# Shaping a minibinder around Trp30 of thioredoxin

Let me begin with Trp30, the large aromatic residue just before the active-site cysteines of our target, a bacterial thioredoxin. The site we will look at took in that tryptophan, nearby Pro33, a loop from Val71 to Pro75, and the stretch from Val90 to Phe92.

The target sequence was: MAIQIVDDAGFRSKVLDSSQLVLVDFYADWCGPCKMMAPVLEKVADQFAGKVRFLKLNTDDSPQTAQDYQVRGIPTLLLFQAGQPIERKVGFINEAELTELIEKHVNPKG

The starting minibinder, 64 residues long, was: MRKLSMKELKEMMEDNRKNGIYPTPKYSVELLRSMSEDTRKFLAKNFPEEYKIMMKHLEEAERQ

Backbone model:
């Protein structure tokens, strides 16, 4: 599943106002670990299709949103629920770690 | 902005390398502008690939 880009102009409507969980990957084109993480995100996005919206934000093109969430290092993943960041992971994440991070919010224990 | 000691910089750069983290362009520029000449030489010697990226960010910022 191709992960769509969100920018400063679209962030409120696509992320903050979403009724779904939204995972946002803060990246840049020059960032090697960000590039290595892309296939991990695509694979996990397929796994959670219809449950979690996956977006990516280029920090060079959308500096306001990166600043608003105090993103000082990349890659950074933020998971949003009802307009609020509920998980933050700075640095490379593997498939198992990302799946676990998401599952605790999609399938909460009763 | 408080200057990082060489020890603090070393620890941050080691952690960044371990966890696959690169500072953003804005933070890279802030760090480099706060560094002494000796601290920059330490960074360049011990973290050459990271330094190259950070210096590219500084050069781009100064071209603006």
């Amino acid at each position: 599943m191709a992960i769509q880009i969100v920018d400063d102009a679209g962030f409120r409507s696509k992320v903050l106002d979403s009724s779904q969980l939204v995972l946002v990957d803060f990246y840049a084109d020059w960032c090697g670990p960000c590039k290595m993480m892309a296939p991990v995100l695509e694979k996990v996005a397929d796994q959670f299709a219809g449950k979690v919206r996956f977006l990516k934000l280029n920090t060079d093109d959308s500096p306001q949103t990166a600043q608003d969430y105090q993103v000082r290092g990349i890659p950074t993943l933020l998971l949003f629920q009802a307009g609020q960041p509920i998980e933050r992971k700075v640095g490379f994440i593997n498939e198992a770690e990302l799946t676990e991070l998401i599952e605790k919010h999609v399938n909460p224990k009763g | 902005m408080r200057k990082l000691s060489m020890k603090e910089l070393k620890e941050m750069m080691e952690d960044n390398r371990k966890n696959g983290i690169y500072p953003t362009p804005k933070y890279s520029v802030e760090l480099l502008r706060s560094m002494s000449e000796d601290t920059r030489k330490f960074l360049a010697k011990n973290f050459p690939e990271e330094y190259k990226i950070m210096m590219k960010h500084l050069e781009e910022a100064e071209r603006q």

All the structures here were modelled, so please take every effect on binding as a prediction and never as a measurement.

The binder met the target through a loop between its first and second helices, the ends of those helices, and its fourth helix. Each step made a pair of substitutions in the best design so far and was compared with it. Substituted residues always belong to the binder, and the residues they touch belong to thioredoxin.

## The binder's loop and the target's Arg72

We started with Pro23Leu and Tyr27Glu. Pro23, in the loop, only grazed the target's Trp30, Arg72 and Gly73, while Tyr27, in the second helix, lay against Arg72. The variant's predicted grip on the target loosened, and neither substitution was kept. Leucine remained as peripheral as proline. Glutamate rested on Arg72 without forming a salt bridge, so aromatic packing may have been given up for little return.

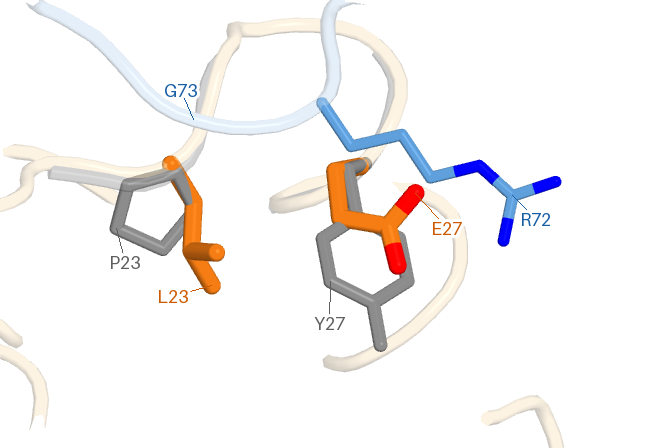
Pro23Leu and Tyr27Glu near Arg72 and Gly73, with old side chains in gray, new ones in orange and target residues in blue. The close-ups each come from a single predicted structure, whose polar contacts are dashed; the discussion ignores those that don't recur across predictions.

The next step paired Tyr27Glu with Tyr22Met. Tyr22 sat in the loop against the target's Trp30 and Pro33, with a backbone hydrogen bond to Ile74. Incorporating the pair was predicted to boost affinity, and this became the best design so far. Methionine kept those contacts and also reached Cys31, Glu27 now formed a salt bridge with Arg72, and the binder's Gly20 gained a backbone hydrogen bond to Phe92. A flexible side chain at 22 plausibly let the loop settle better, though the credit belongs to the pair.

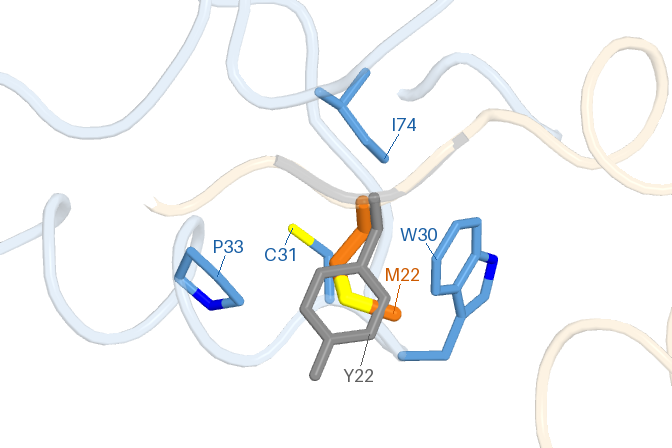
Tyr22Met beside the target's Trp30, Cys31, Pro33 and Ile74.

Then came Glu27Gln and His57Met. Glu27 held that salt bridge, and His57, in the fourth helix, leaned on the target's Trp30. The modelled interface bound far worse, and no reliable docking arrangement emerged. Glutamine cannot pair charges with arginine, which may have mattered, but without a trustworthy structure I cannot separate the two effects.

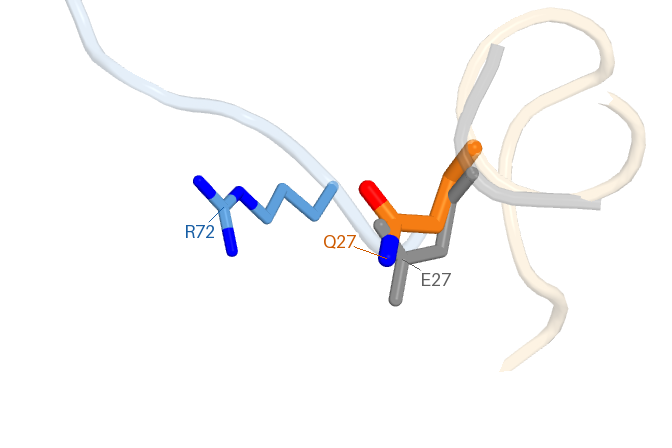
Glu27Gln with the target's Arg72.

Glu27Asp and His57Gln were evaluated next, at the same contacts with Arg72 and Trp30. The resulting binder was predicted to be far looser than the best design so far, and its placement was again uncertain. Aspartate keeps the charge on a shorter arm, and glutamine lacks histidine's ring. Either change could have hurt.

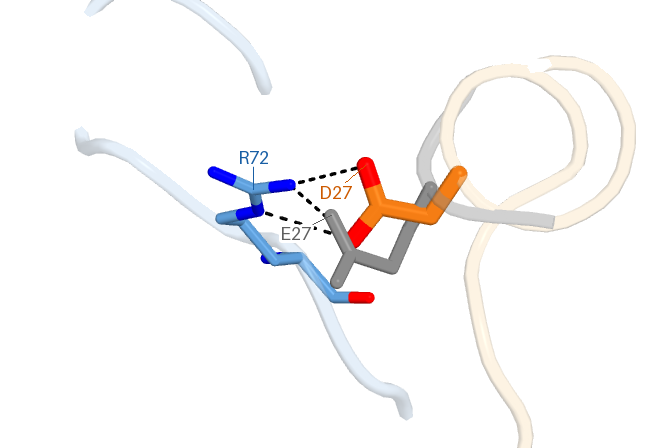
Glu27Asp with the target's Arg72.

## From Phe92 across to Trp30

We moved on to Asn19Asp and Pro23Asp. Asn19, at the end of the first helix, made a backbone hydrogen bond to the target's Phe92, and Pro23 lay at the fringe of the interface. The computed grip was essentially unchanged, so the pair was left behind. Asp19 kept the bond and Asp23 stayed marginal, as you might expect when neither side chain does much of the touching.

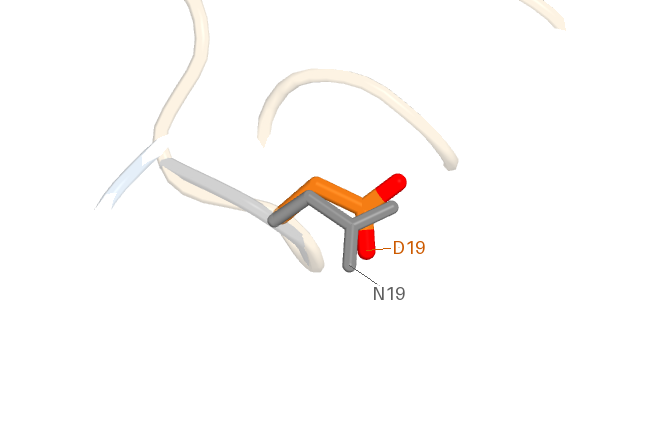
Asn19Asp, with no target residue near enough to be drawn.

The following step combined Gly20Ala with Glu30Ala. Gly20 was bonded through its backbone to Phe92, and the binder's Glu30, in the second helix, just brushed Arg72. Incorporating these was predicted to reduce affinity sharply. Ala20 rested on the target's Pro33 but lost the Phe92 bond, and Ala30 made no lasting contact. Glycine allows backbone angles that other residues resist, so the loop may have shifted. Removing a negative charge near Arg72 could also have contributed.

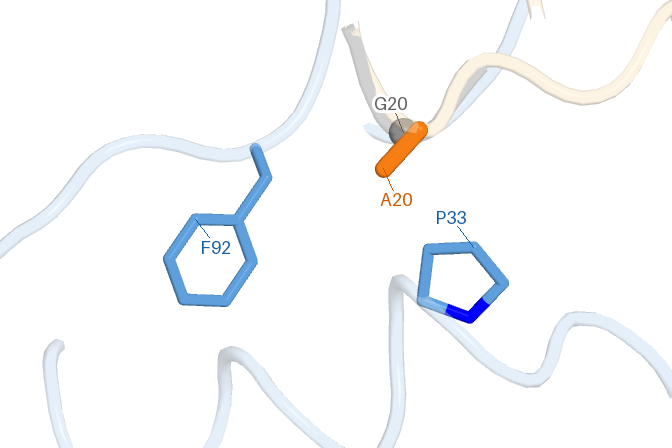
Gly20Ala near the target's Pro33 and Phe92.

Gly20Ala then appeared with Pro25Ala. Besides the glycine bonded to Phe92, this replaced a proline that lay on the target's Trp30 at the start of the second helix. The interface was predicted to bind far worse, and the binder could not be placed with confidence. Gly20Ala was common to this loss and the previous one, which made it a suspect, although it was never tried alone.

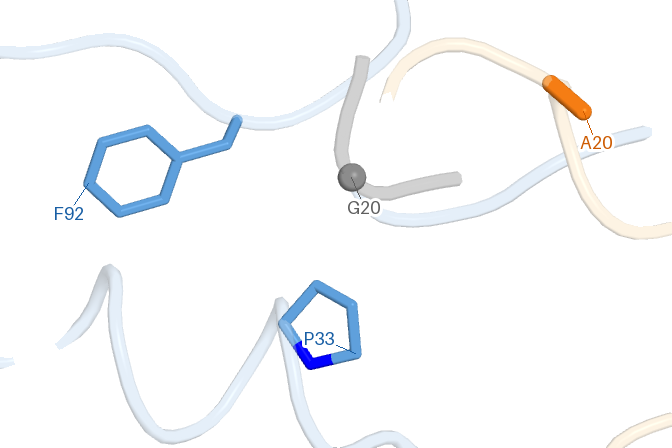
Gly20Ala near the target's Pro33 and Phe92, with the variant laid onto the earlier design's pose.

Next under evaluation were Lys26Asn and His57Leu. Lys26, in the second helix, made glancing contact with the target's Gln67, and His57 rested on Trp30. The resulting binder was modelled as about as tight as the best design so far, and was not adopted. Leucine still covered Trp30, and Asn26 skimmed Pro63 and Gln67. The binder's Thr24 gained packing on Gly73, and its Pro25 on Thr59 and Asp60, with no net benefit. Apparently the histidine ring was replaceable.

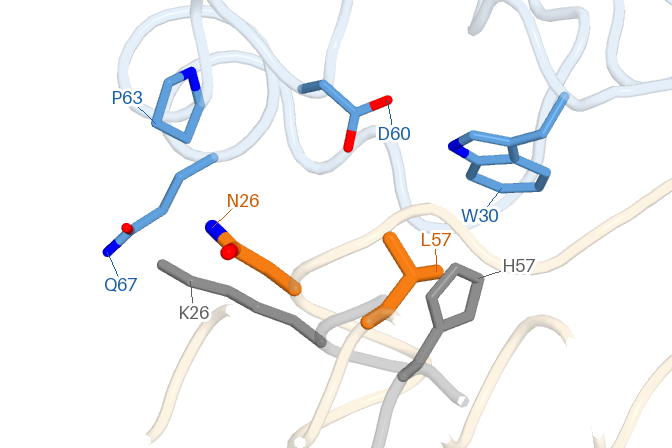
His57Leu and Lys26Asn with the target's Trp30, Asp60, Pro63 and Gln67.

We then tried Pro23Leu with Ser28Ala. Pro23 still grazed Trp30, Arg72 and Gly73, while Ser28, in the second helix, had no consistent contact with the target. The predicted grip tightened, and both substitutions were carried forward. Leu23 remained marginal and Ala28 stayed off the interface, so the contacts do not explain the gain. Alanine favors helices more than serine does and may have steadied the binder. Notice that Pro23Leu had been part of a loss earlier, in different company.

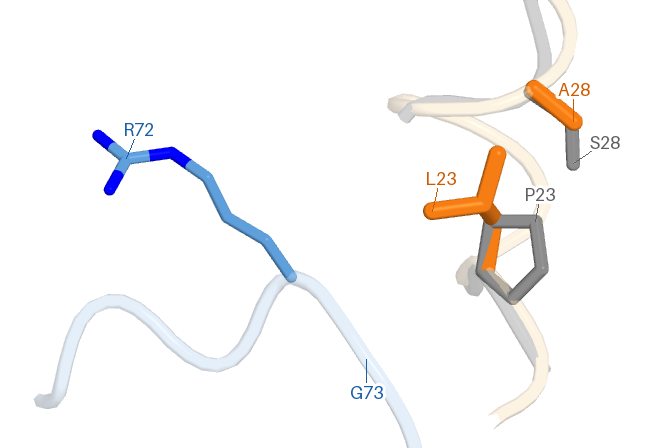
Pro23Leu and Ser28Ala, with the target's Arg72 and Gly73.

## Along the binder's loop

The next substitutions were Ile21Phe and Leu23Phe. Ile21 nestled against the target's Gly73, Val90 and Gly91, whereas Leu23 lay at the edge. Incorporating the phenylalanines was predicted to cut affinity steeply. Phe21 kept Gly73 and Val90 but lost Gly91, Phe23 stayed peripheral, and the binder's Thr24 picked up Gly73. Target glycines leave their backbone open to close packing, and a rigid ring may have suited that surface less well than isoleucine.

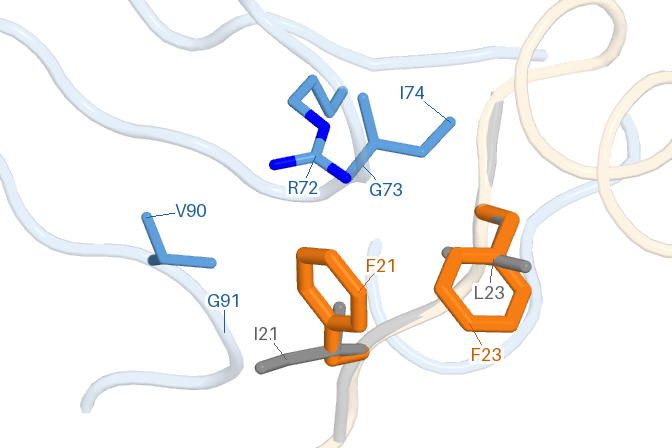
Ile21Phe and Leu23Phe with the target's Arg72, Gly73, Ile74, Val90 and Gly91.

Leu23Phe returned alongside Thr24Asn. Unlike the marginal Leu23, Thr24 was closely engaged: it packed against Val71 and Arg72, and both its backbone and its side chain hydrogen-bonded to the Arg72 backbone. The modelled interface bound much worse. Phe23 again added little. Asn24 kept its backbone bond and its packing on Arg72, but turned its side-chain bond to the Val71 backbone and stopped packing there. Threonine's compact mix of methyl and hydroxyl probably fitted better.

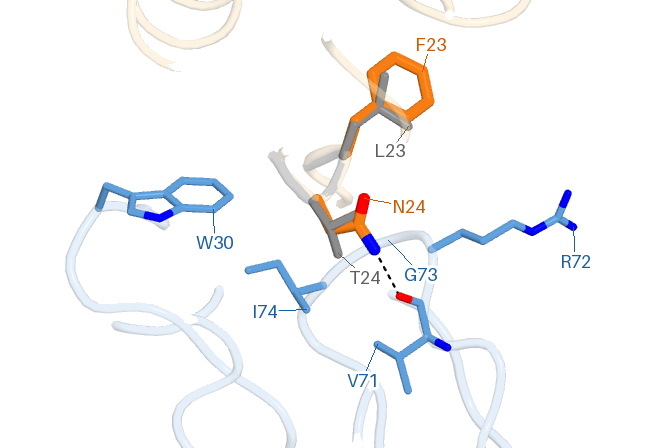
Thr24Asn and Leu23Phe with the target's Trp30 and Val71 through Ile74.

We next evaluated Gly20Lys and Leu23Ile, replacing the glycine bonded to Phe92 and the leucine that skimmed Trp30, Arg72 and Gly73. The resulting binder was predicted to be far looser. Lys20 lay against Pro33 and Phe92 without the backbone bond, and Ile23 stayed at the fringe. The binder's Thr24 gained Gly73, but its Ile53, in the fourth helix, came off Trp30. That distant loss suggests the whole binder had shifted.

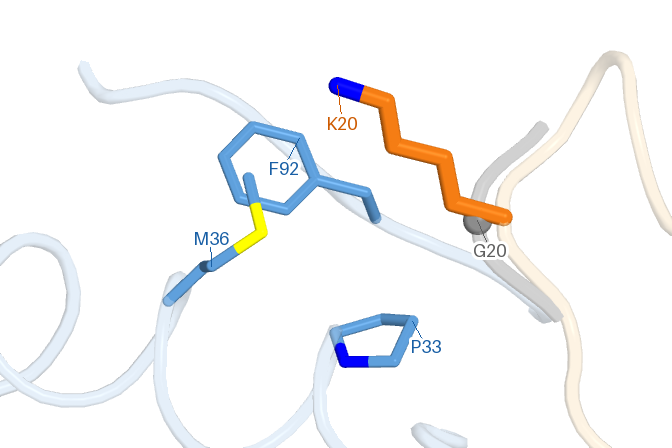
Gly20Lys near the target's Pro33, Met36 and Phe92.

## The flanking helices and the loop between them

Then came Asp15Tyr with Pro25Ala. Asp15, in the first helix, made no sustained contact with the target, and Pro25 rested on Trp30. The computed grip tightened, giving us a new best design so far. Tyr15 stayed clear of the target, and Ala25 only brushed Trp30 and Asp60. Elsewhere, the binder's Thr24 reached Thr59 and its Lys26 hydrogen-bonded to Gln67, while Glu27 lost its salt bridge with Arg72. The smaller residue at 25 may have let the second helix reseat, though an indirect effect of Tyr15 remains possible.

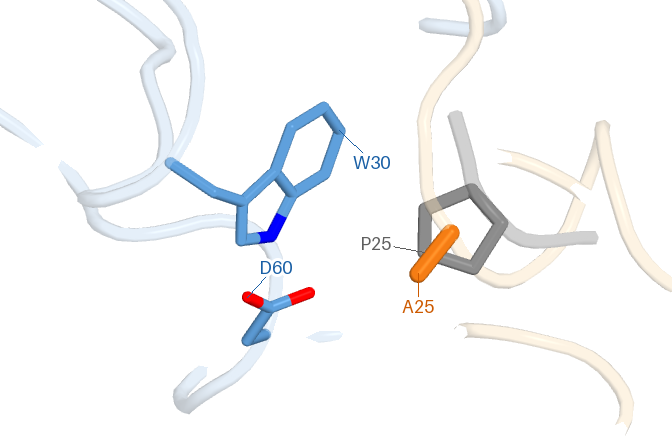
Pro25Ala with the target's Trp30 and Asp60.

The next step introduced Met22Phe and His57Glu. Met22 lay against the target's Trp30, Cys31 and Pro33, and His57 against Trp30. Incorporating them was predicted to lower affinity greatly. Phe22 kept the backbone bond to Ile74 but, like the original tyrosine, missed Cys31. Glu57 no longer packed on Trp30 and sat near the target's Asp60, where like charges would repel. The bonds from Gly20 to Phe92 and from Lys26 to Gln67 also vanished. Both substitutions were plausible culprits.

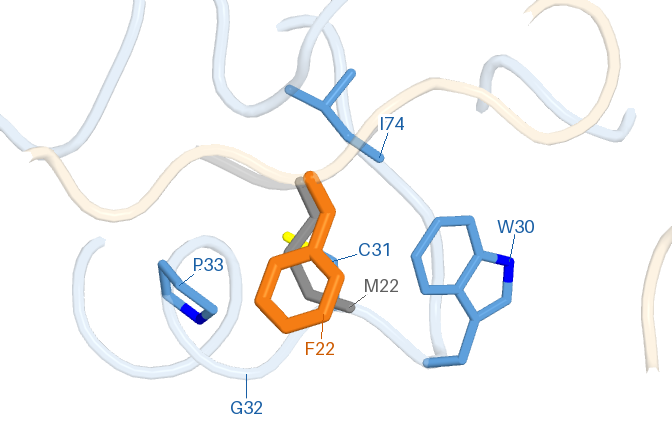
Met22Phe with the target's Trp30, Cys31, Gly32, Pro33 and Ile74.

Gly20Pro and Glu27Asp followed, replacing the glycine bonded to Phe92 and the glutamate still lying against Arg72. The interface was predicted to bind far worse, and no dependable complex was obtained. Proline restricts the backbone and has no amide hydrogen to donate, while aspartate shortens the reach toward Arg72. I can offer these only as possibilities.

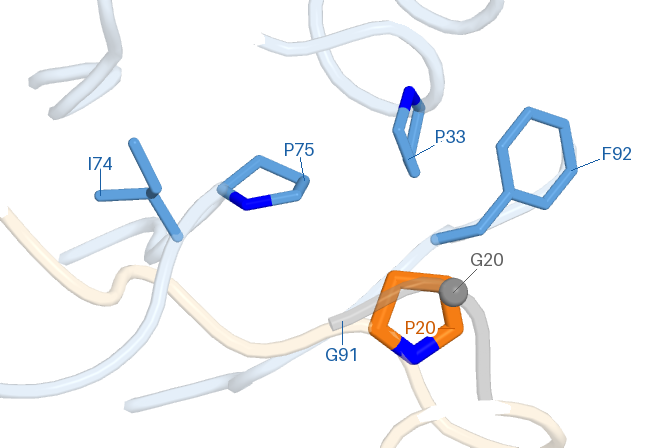
Gly20Pro near the target's Pro33, Gly91 and Phe92, with the variant laid onto the earlier design's pose.

Leu23Phe was then evaluated with Ile53Thr. Leu23 lightly touched Trp30 and Arg72 through Ile74, and Ile53 packed against Trp30. The resulting binder was predicted to hold about as tightly as the best design so far, which stayed in place. Phe23 remained marginal, and threonine, branched like isoleucine, kept the Trp30 contact. This hints that the earlier losses involving Leu23Phe owed more to its partners, Ile21Phe and Thr24Asn.

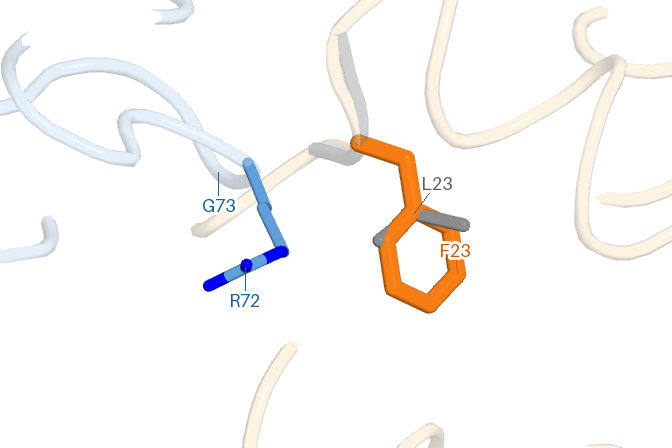
Leu23Phe with the target's Arg72 and Gly73.

Next came Gly20Leu and Glu27Tyr, again at the backbone bond to Phe92 and the contact with Arg72. The modelled grip neither tightened nor loosened appreciably, and the pair was not kept. Leu20 lost the bond but packed against Pro33 and Phe92, and Tyr27 lay on Arg72 as it had originally. So glycine was not indispensable. Leucine's hydrophobic packing may have repaid the lost bond in a way alanine's and lysine's did not, or tyrosine may have offset a cost.

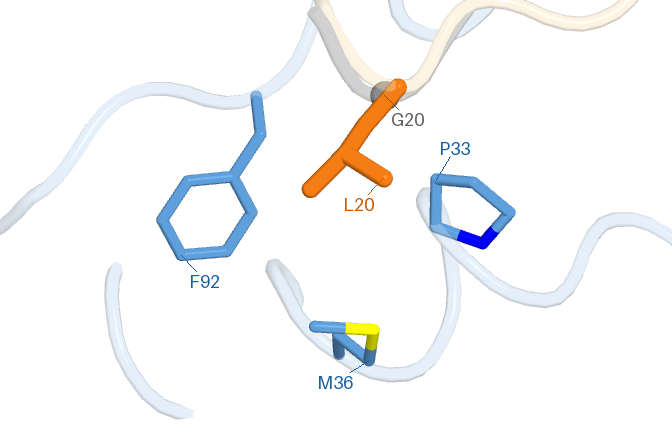
Gly20Leu near the target's Pro33, Met36 and Phe92.

We then combined Ile21Ser with Glu27Gln. Ile21 covered the target's Gly73, Val90 and Gly91, and Glu27 rested on Arg72. Incorporating these was predicted to reduce affinity. Ser21 only skimmed Ile74, Pro75, Val90 and Gly91, while Gln27 still packed on Arg72. The small, polar serine probably left the patch underfilled, although losing the charge at 27 may have added to the cost.

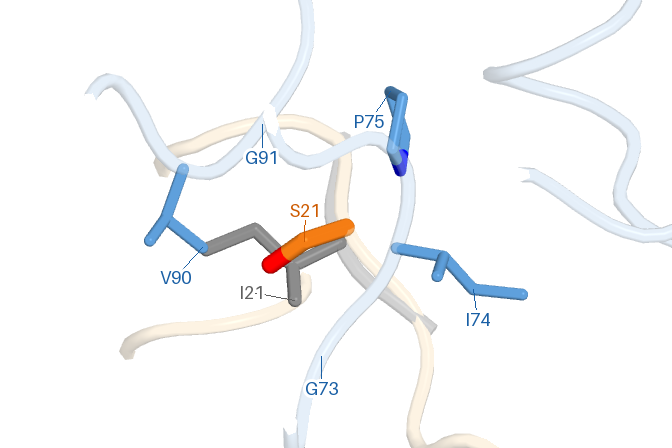
Ile21Ser with the target's Gly73, Ile74, Pro75, Val90 and Gly91.

Another step brought Leu23Met and Thr24Asp. Leu23 was still peripheral, while Thr24 packed against Thr59, Val71 and Arg72 and made a backbone bond to Arg72. The computed interface bound far worse. Met23 stayed at the edge, and Asp24 kept its Arg72 contacts but lost Thr59 and Val71. As with asparagine, the likely trouble was a more polar group where threonine had packed snugly.

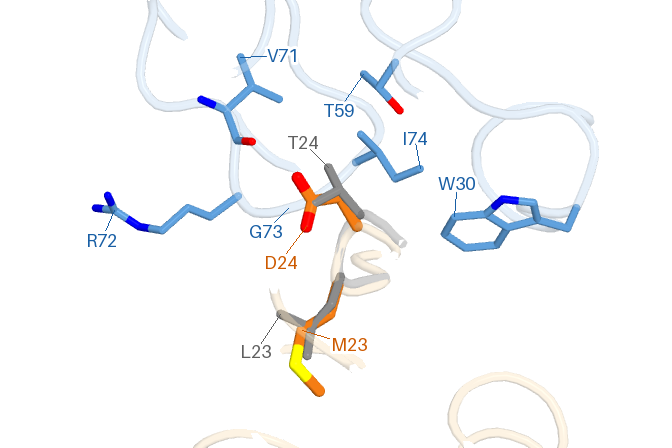
Thr24Asp and Leu23Met with the target's Trp30, Thr59 and Val71 through Ile74.

## What this surface asks of a binder

The best design overall carried Asp15Tyr, Tyr22Met, Pro23Leu, Pro25Ala, Tyr27Glu and Ser28Ala. It was predicted to bind far better than the start, and its interface was modelled with confidence.

Its sequence was: MRKLSMKELKEMMEYNRKNGIMLTAKEAVELLRSMSEDTRKFLAKNFPEEYKIMMKHLEEAERQ

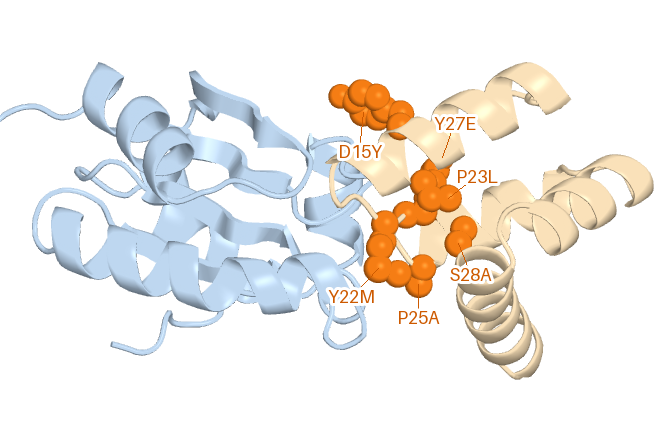
The whole final complex, with the target in pale blue, the binder in pale orange and side chains that differ from the start as orange spheres.

Remembering that substitutions always came in pairs, here is what the predictions favored. The binder's loop and the residue just before it carried the core of the interface, with backbone hydrogen bonds from positions 19 and 20 to the target's Phe92, from 22 to Ile74, and from 24 to Arg72. The preferred side chains were a medium, branched isoleucine at 21 over Gly73, Val90 and Gly91, a flexible methionine at 22 against Trp30, Cys31 and Pro33, and threonine at 24 against Thr59, Val71 and Arg72. Glycine was the safest choice at 20, with leucine tolerated alongside Tyr27.

Around that core, the predictions favored glutamate or tyrosine at 27 to lie along Arg72, with no need for a salt bridge, and side chains able to cover Trp30, such as isoleucine or threonine at 53 and histidine or leucine at 57. Position 23 seemed permissive. Tyr15, Ala25 and Ala28 accompanied gains while making little or no contact, and Lys26 supplied a bond to Gln67.

The predictions argued against alanine, lysine or proline at 20, phenylalanine or serine at 21, aromatic rings at 22, asparagine or aspartate at 24, and aspartate or glutamine at 27. At 57, methionine and glutamine appeared only in large predicted losses, as did glutamate, which put a negative charge beside the target's Asp60.